# Binder mutations against a polymerase nucleotidyl transferase domain-containing protein

The target was a polymerase nucleotidyl transferase domain-containing protein from the Terrabacteria group.

Target sequence: MTELGRFDAEELVRRLLEADVKFVLIGGLAAQAHGSTSLTSDLDIVPSWDRDNLRKVARILSDIAAVRHGVAADAPPLPPLDERTLLAGAVFTLTTEYGRFDLLANPDPGFDFDSLMRTGAEHEFLGHRLQVASLDDLIAMKRAAGRPKDRVELEILGALREEMDRAGRP

Starting binder sequence: DIEPPFVTKKQAEKLKKLFDEAIAKGAKVYRYKGQGYKSSFILLNPKKPNQATIYVPTKGGELDAVVVTDKEVLKELKELAEEIKQ

Folding the sequences together gives this model.
């Protein structure tokens, strides 16, 4: 029986790593890995965008009963969450047994897997070692989104950036 | 048995044109927040299509869809589906 309202990011990350999925952590949890106190209940990732990697992701999505989040009841059905759909998609906001899980399979230009890997780094986080997007990239992604809700998070990240600069950290 | 829903960039331009034509003919637009896809479509009864759904991405990263029953648009979609299968 799946617990209602559960968010278990450690279990989601464990499954991704055990399946050898290549991905970069972004979003609120990535900010937390940098020391942010941001509140988040989503796991957000950018996987390597290739058929073999996305096949592994699709298998995990099936195993954890992933469904699309927030789709209106009267809307036409969306394609199944298989590797072909993931390859052709750009954003998947999902609900799973372990909580909210978002995939950016084809993110905005400049924030694809390869770009995030070049500036990102490995962090010890959630009991694992995983690739985390740089603080500068997280700030840039929030600015590009331009959403009112992101203003508070941008203030938090900006303060964190300034604190790291004051301490002489990169 | 569902037709492949995803197309090349060139074919995506044609799908966008058909999407706009369907809207001009009165089709309802559905928006999916938090779901972004390359252009695609699904034909119901591919040999003699009587309905299709066309999916196009929006500027804001969302996905729009129209349900198509117009015979002229369905004919063009069938031709596109046959081109894709070559």
């Amino acid at each position: 029986m799946t617990e209602l309202g559960r968010f278990d990011a450690e279990e989601l990350v464990r499954r991704l790593l055990e399946a050898d999925v290549k991905f970069v952590l972004i979003g609120g949890l990535a900010a937390q890995a940098h020391g942010s106190t941001s509140l988040t209940s989503d796991l957000d990732i950018v996987p390597s965008w290739d058929r073999d990697n996305l096949r592994k992701v699709a298998r995990i999505l099936s195993d954890i009963a992933a469904v699309r989040h927030g789709v209106a009841a009267d809307a036409p059905p969306l394609p199944p969450l298989d590797e072909r759909t993931l390859l052709a998609g750009a954003v998947f906001t999902l609900t799973t047994e372990y909580g909210r899980f978002d995939l950016l399979a084809n993110p905005d230009p400049g924030f694809d897997f390869d770009s995030l890997m070049r500036t990102g780094a490995e962090h010890e986080f959630l009991g694992h070692r995983l690739q985390v997007a740089s603080l500068d990239d997280l700030i840039a992604m929030k600015r590009a989104a331009g959403r009112p809700k992101d203003r508070v998070e941008l203030e938090i990240l900006g303060a964190l950036r300034e604190e790291m600069d004051r301490a002489g950290r990169p | 048995d569902i037709e492949p829903p995803f197309v090349t960039k060139k074919q995506a331009e044609k799908l966008k044109k058909l999407f706009d034509e369907a809207i001009a003919k009165g089709a309802k637009v559905y928006r999916y927040k938090g779901q972004g896809y390359k252009s695609s479509f699904i034909l119901l009864n591919p040999k003699k299509p009587n309905q299709a759904t066309i999916y196009v991405p929006t500027k804001g990263g969302e996905l729009d869809a129209v349900v198509v029953t117009d015979k002229e648009v369905l004919k063009e979609l069938k031709e596109l589906a046959e081109e894709i299968k070559q």

All structures and binding outcomes described here were computed, not measured.

## Candidate 1: Y32W, K38P, L63I

Binder Tyr32 lay against target Val71, Ala75, Pro76 and Leu78 and hydrogen-bonded to the Pro76 backbone. Binder Lys38 shared a backbone hydrogen bond with target Ala88, and binder Leu63 grazed target Leu78.

These mutations likely made a looser binder than the running best, the starting design. No reliable binding arrangement emerged. Tryptophan lacks tyrosine's hydroxyl and proline lacks a backbone NH, so either may have cost a hydrogen bond.

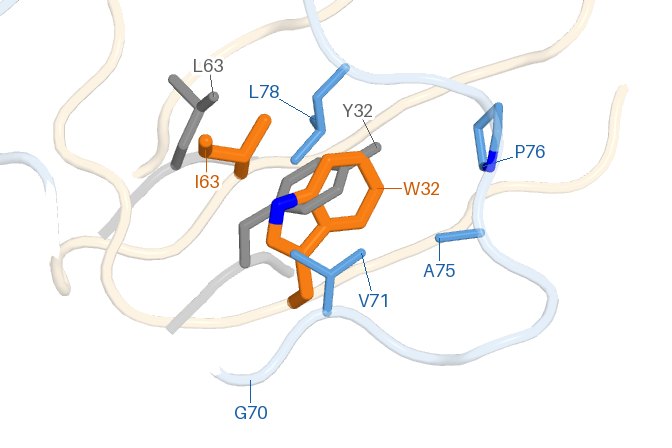
Y32W and L63I near target Val71, Pro76 and Leu78, with old side chains gray, new ones orange and target residues blue. The close-ups each come from a single predicted structure, whose polar contacts are dashed; the text counts only contacts that most of the models share.

## Candidate 2: K28R, Y32N, K38F

Binder Lys28 formed a salt bridge with target Asp74, while binder Tyr32 and Lys38 contacted the target's Val71–Leu78 loop and Ala88, respectively.

With these mutations, the binder likely ranked below the running best. Its placement was uncertain. Arginine kept the charge, but small, polar asparagine may have covered the nonpolar loop poorly.

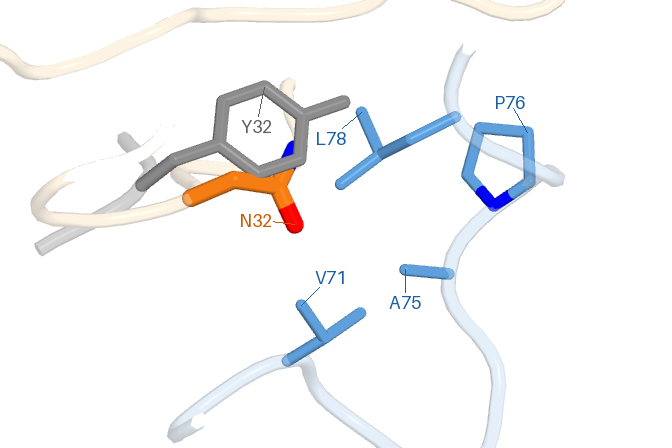
Y32N beside target Val71, Ala75, Pro76 and Leu78.

## Candidate 3: G36A, Y37F

In the binder's second strand, Gly36 formed backbone hydrogen bonds with target Ala90 and Val91, and Tyr37 touched target Thr85, Gly89 and Phe92.

In this model, the pair appeared to leave the binder far better at binding, and it became the running best. Binder Ala36 kept the strand pairing and added packing against target Val91. Binder Phe37 additionally reached target Ala88, and binder Phe41 met target Pro79. The added methyl and the removed hydroxyl plausibly suited this largely nonpolar surface, though their effects were not separated.

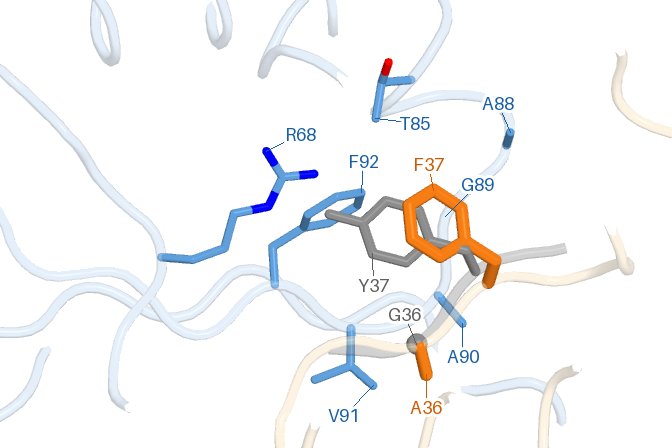
G36A and Y37F near target Thr85, Ala88, Val91 and Phe92.

## Candidate 4: P4T, Y32V, K33E

Binder Pro4 touched target Pro79 and hydrogen-bonded through its backbone to target Arg84. Binder Tyr32 covered the target's Val71–Leu78 loop, and binder Lys33 brushed target Thr93.

Binding was modelled for these mutations, which hurt it severely. The complex could not be placed reliably. Valine probably fell short of tyrosine's reach, although losing the proline or reversing the charge may also have mattered.

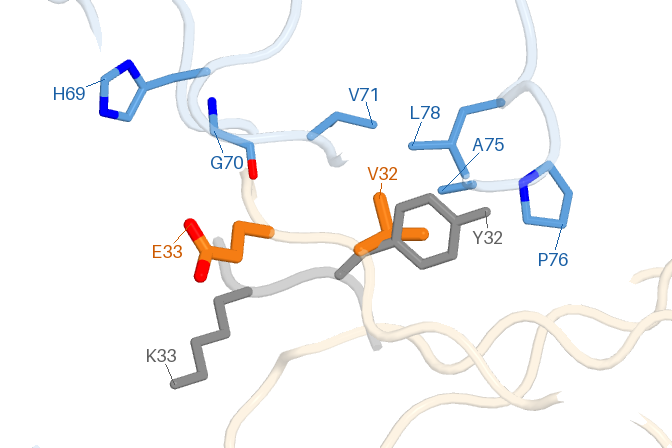
Y32V and K33E near target Val71, Pro76 and Leu78, with the variant laid onto the earlier design's pose.

## Candidate 5: Y30H, Y32K

Binder Tyr30 rested on target Asp74, Ala75 and Pro76, sharing that loop with binder Tyr32.

Predicted binding after these mutations deteriorated sharply, and no dependable arrangement was found. The more polar replacements probably lacked the broad surface that the tyrosines had offered the loop.

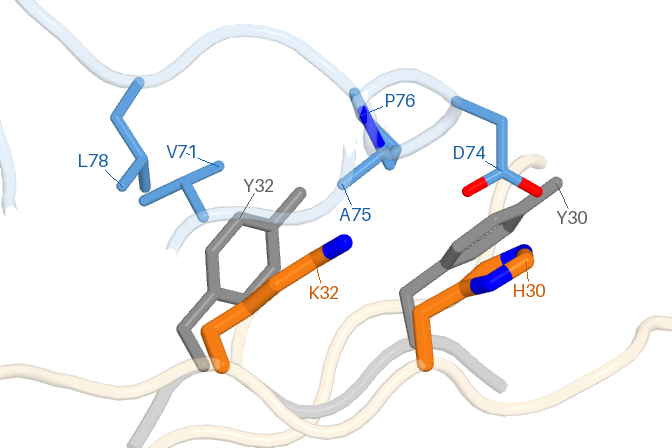
Y30H and Y32K near target Asp74, Pro76 and Leu78, with the variant superimposed on the earlier design's pose.

## Candidate 6: E3K, F6I, L63R

Binder Glu3 formed a salt bridge with target Arg84, binder Phe6 touched target Ala88, and binder Leu63 only skimmed target Leu78.

These mutations likely made a much looser binder than the running best. None of the new residues held a persistent target contact, and binder Phe37 traded target Thr85 for Leu78. Placing lysine near target Arg84 may have turned attraction into repulsion.

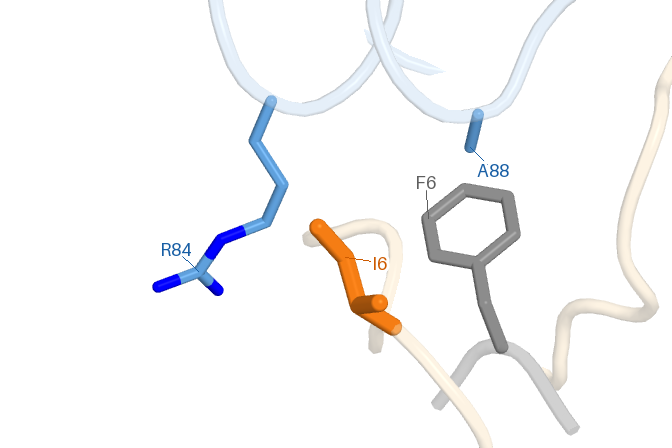
F6I near target Arg84 and Ala88.

## Candidate 7: Q35V, Y55V

Binder Gln35 lay against target Arg68 and Leu78 and hydrogen-bonded to Thr93. Binder Tyr55 also touched target Leu78 and hydrogen-bonded to the Pro77 backbone.

With both mutations, the binder likely ranked far below the running best. The prediction gave no trustworthy placement. Valine's short, nonpolar side chain presumably could not replace either residue's reach or hydrogen bonding.

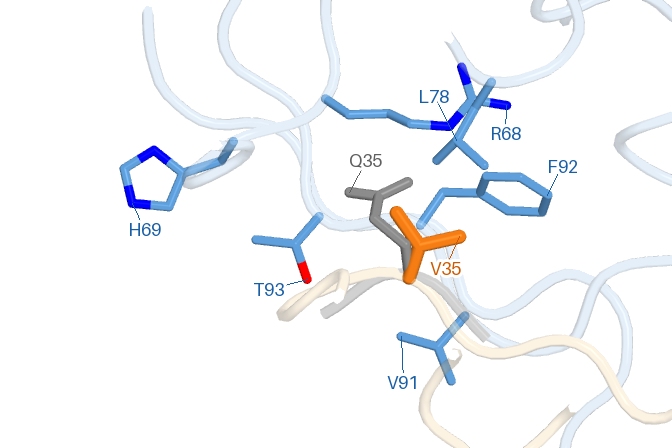
Q35V near target Arg68, Leu78 and Thr93.

## Candidate 8: Y32W, F37H

Binder Tyr32 combined loop packing with a hydrogen bond to target Pro76. Binder Phe37 contacted target Thr85, Ala88, Gly89 and Phe92.

In this model, the mutations appeared to leave the binder much worse at binding. Binder Trp32 preserved the packing but not the hydrogen bond, while binder His37 retained only target Gly89 and Phe92. Aromatic character alone seemed insufficient at one or both positions.

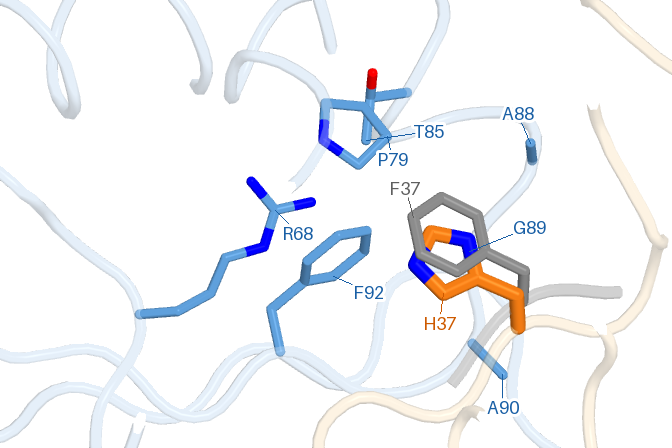
F37H near target Thr85, Ala88, Gly89 and Phe92.

## Candidate 9: A36S, K38R, L43I

Binder Ala36 paired with the target's Ala90–Val91 strand, and binder Lys38 bonded to target Ala88 and touched Gly89. Binder Leu43, in the third strand, had only marginal contact with target Pro77.

Binding was modelled for these mutations, which helped it, and all were carried into the new running best. Binder Ser36 preserved alanine's contacts. Binder Arg38 reached target Trp49 and hydrogen-bonded to the Leu87 backbone, and binder Ile43 settled against target Pro79. These additions may together have outweighed the lost packing of binder Phe6 against target Ala88 and binder Tyr32 against target Pro76.

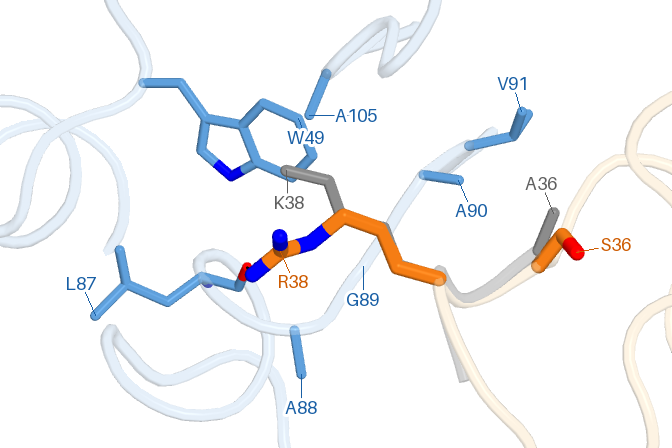
K38R and A36S near target Trp49, Leu87, Ala88 and Val91.

## Candidate 10: R38K, S39P

Binder Arg38 engaged target Trp49, Leu87 and Ala88. Its loop neighbour Ser39 had no lasting target contact.

Predicted binding after these mutations deteriorated greatly. Binder Lys38 held only target Ala88, and binder Pro39 stayed out of contact. Binder Phe37 also lost target Thr85, and binder Phe41 lost target Pro79. Proline's restricted backbone may have distorted the loop between them.

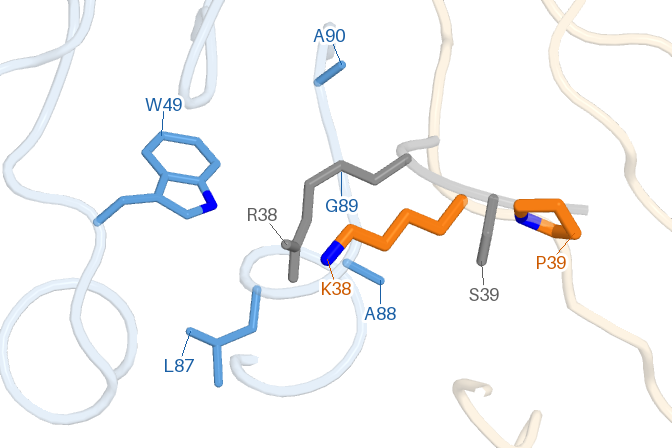
R38K and S39P near target Trp49, Leu87 and Ala88.

## Candidate 11: Y30F, F37I, R38F

Binder Tyr30 covered target Asp74–Pro76, and binder Phe37 touched target Pro79, Thr85, Ala88 and Gly89. Binder Arg38 contacted target Trp49, Leu87 and Ala88.

These mutations likely made a far looser binder than the running best. Binder Phe30 kept tyrosine's contacts, and binder Phe38 spread across more target surface but lost the Leu87 hydrogen bond. Binder Ile37 touched only target Gly89, suggesting that a branched side chain filled this site poorly. The salt bridge from binder Glu3 to target Arg84 also disappeared.

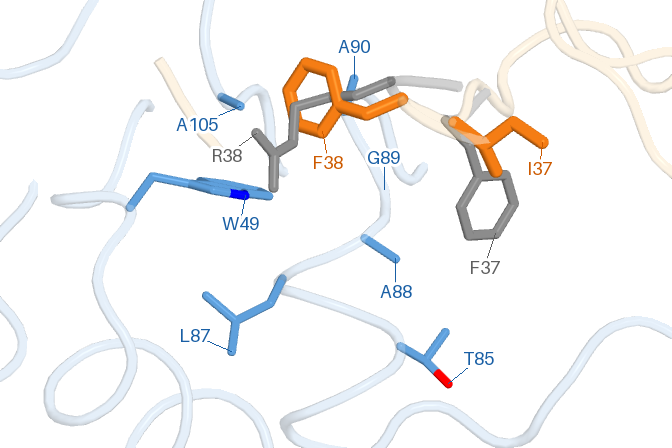
F37I and R38F near target Trp49, Thr85, Ala88 and Gly89.

## Candidate 12: D1G, I2L

Neither Asp1 nor Ile2, at the binder's N terminus, touched the target consistently.

With these mutations, the binder likely ranked alongside the running best, which was retained. The replacements also stayed off the target, probably explaining the tolerance.

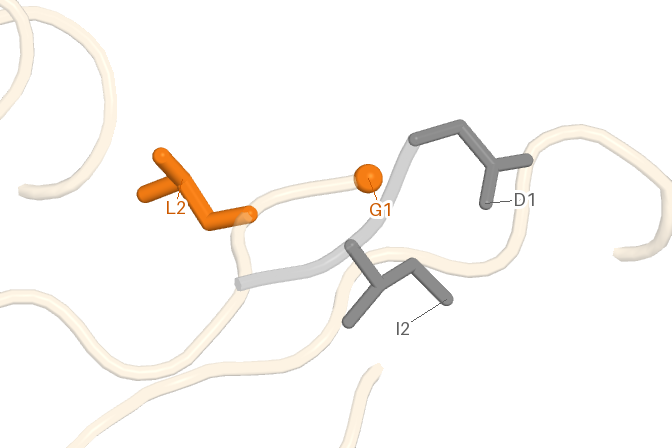
D1G and I2L, with the old binder laid onto the new pose and no target residue close enough to draw.

## Candidate 13: I2P, F41Y

Binder Ile2 had no regular target partner, whereas binder Phe41 lay against target Pro79.

In this model, the pair appeared to leave the binder far worse at binding. Binder Tyr41 still touched target Pro79, but the binder shifted and its Glu3 lost the salt bridge to target Arg84. Either the neighbouring proline or the added hydroxyl could have been responsible.

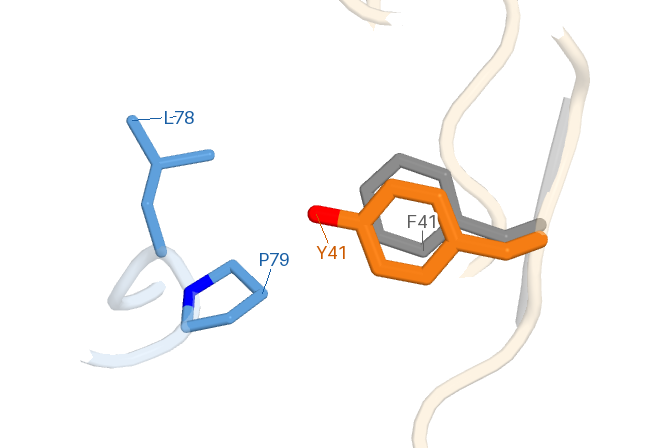
F41Y beside target Leu78 and Pro79.

## Candidate 14: P4V, K14R

Binder Pro4 rested against target Pro79 and Ala88. Binder Lys14, in the first helix, made no sustained target contact.

Binding was modelled for these mutations, which hurt it markedly. Neither new residue engaged the target steadily. Binder Phe41 and Ile43 lost target Pro79, although binder Tyr55 gained it. Proline's rigid ring may have helped organize this patch.

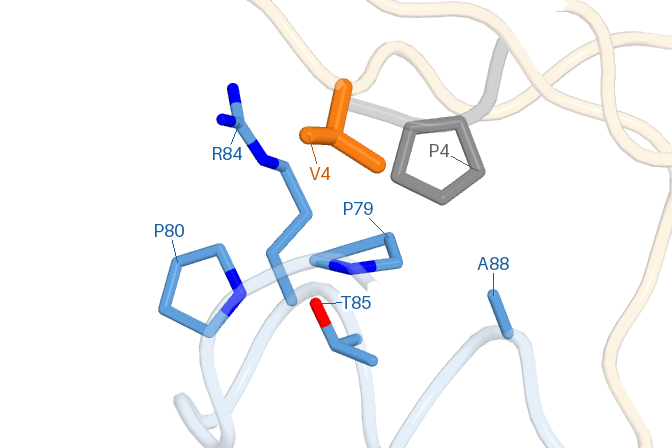
P4V near target Pro79, Arg84 and Ala88.

## Candidate 15: P4V, S39P

Binder Pro4 bridged target Pro79 and Ala88, while binder Ser39 lacked a stable target partner.

Predicted binding after these mutations deteriorated steeply. Binder Val4 only grazed target Arg84, binder Phe37 lost target Thr85, and binder Arg38 lost target Trp49. Each mutation had already appeared in a much weaker predicted binder, casting suspicion on both without isolating either.

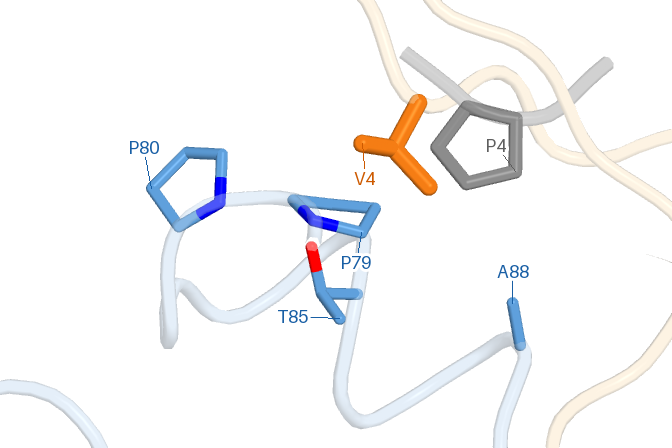
P4V near target Pro79, Thr85 and Ala88.

## Candidate 16: R38K, I84V

Binder Arg38 contacted target Trp49, Leu87 and Ala88. Binder Ile84, in the second helix, had no consistent target contact.

These mutations likely made the binder neither tighter nor looser than the running best, which was kept. Binder Lys38 lost target Trp49 and Leu87, but held Ala88 and reached Asn106. This tolerance pointed to S39P as the likelier cause of candidate 10's decline, and suggested that arginine was not essential.

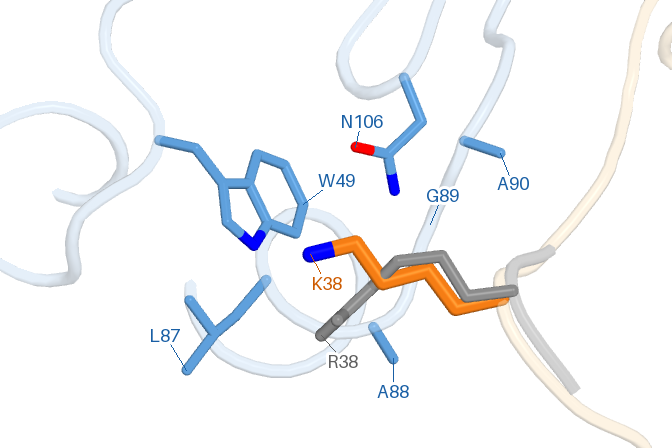
R38K near target Trp49, Ala88 and Asn106.

## The overall best and what the predictions favored

Candidate 9 was the overall best. It differed from the start by G36S, Y37F, K38R and L43I and was predicted to bind far better, with a confidently modelled interface.

Final binder sequence: DIEPPFVTKKQAEKLKKLFDEAIAKGAKVYRYKGQSFRSSFIILNPKKPNQATIYVPTKGGELDAVVVTDKEVLKELKELAEEIKQ

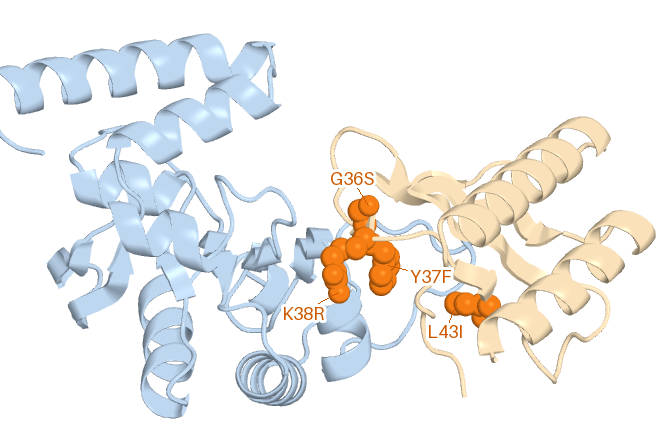
The final complex, with the target pale blue, the binder pale orange and side chains that differ from the start as orange spheres.

The predictions favored a binder strand paired with target Ala90, Val91 and Thr93. Along it, the binder benefited from hydrogen-bonding Gln35, a small alanine or serine at 36 and phenylalanine at 37, followed by arginine or lysine at 38.

The target's proline-rich loop favored rings and nonpolar surface. Binder Tyr30, Tyr32 and Tyr55 covered it, the latter two also hydrogen-bonding to its backbone, while binder Pro4, Phe37, Phe41 and Ile43 gathered around target Pro79. Binder Glu3 and Lys28 complemented the charges of target Arg84 and Asp74.

Because mutations came in groups, individual preferences remained inferences. The predictions argued against replacing binder Tyr32 or Pro4, putting histidine or isoleucine at 37, shortening Gln35 and Tyr55 together, reversing the charge at 3, or introducing proline at 38 or 39.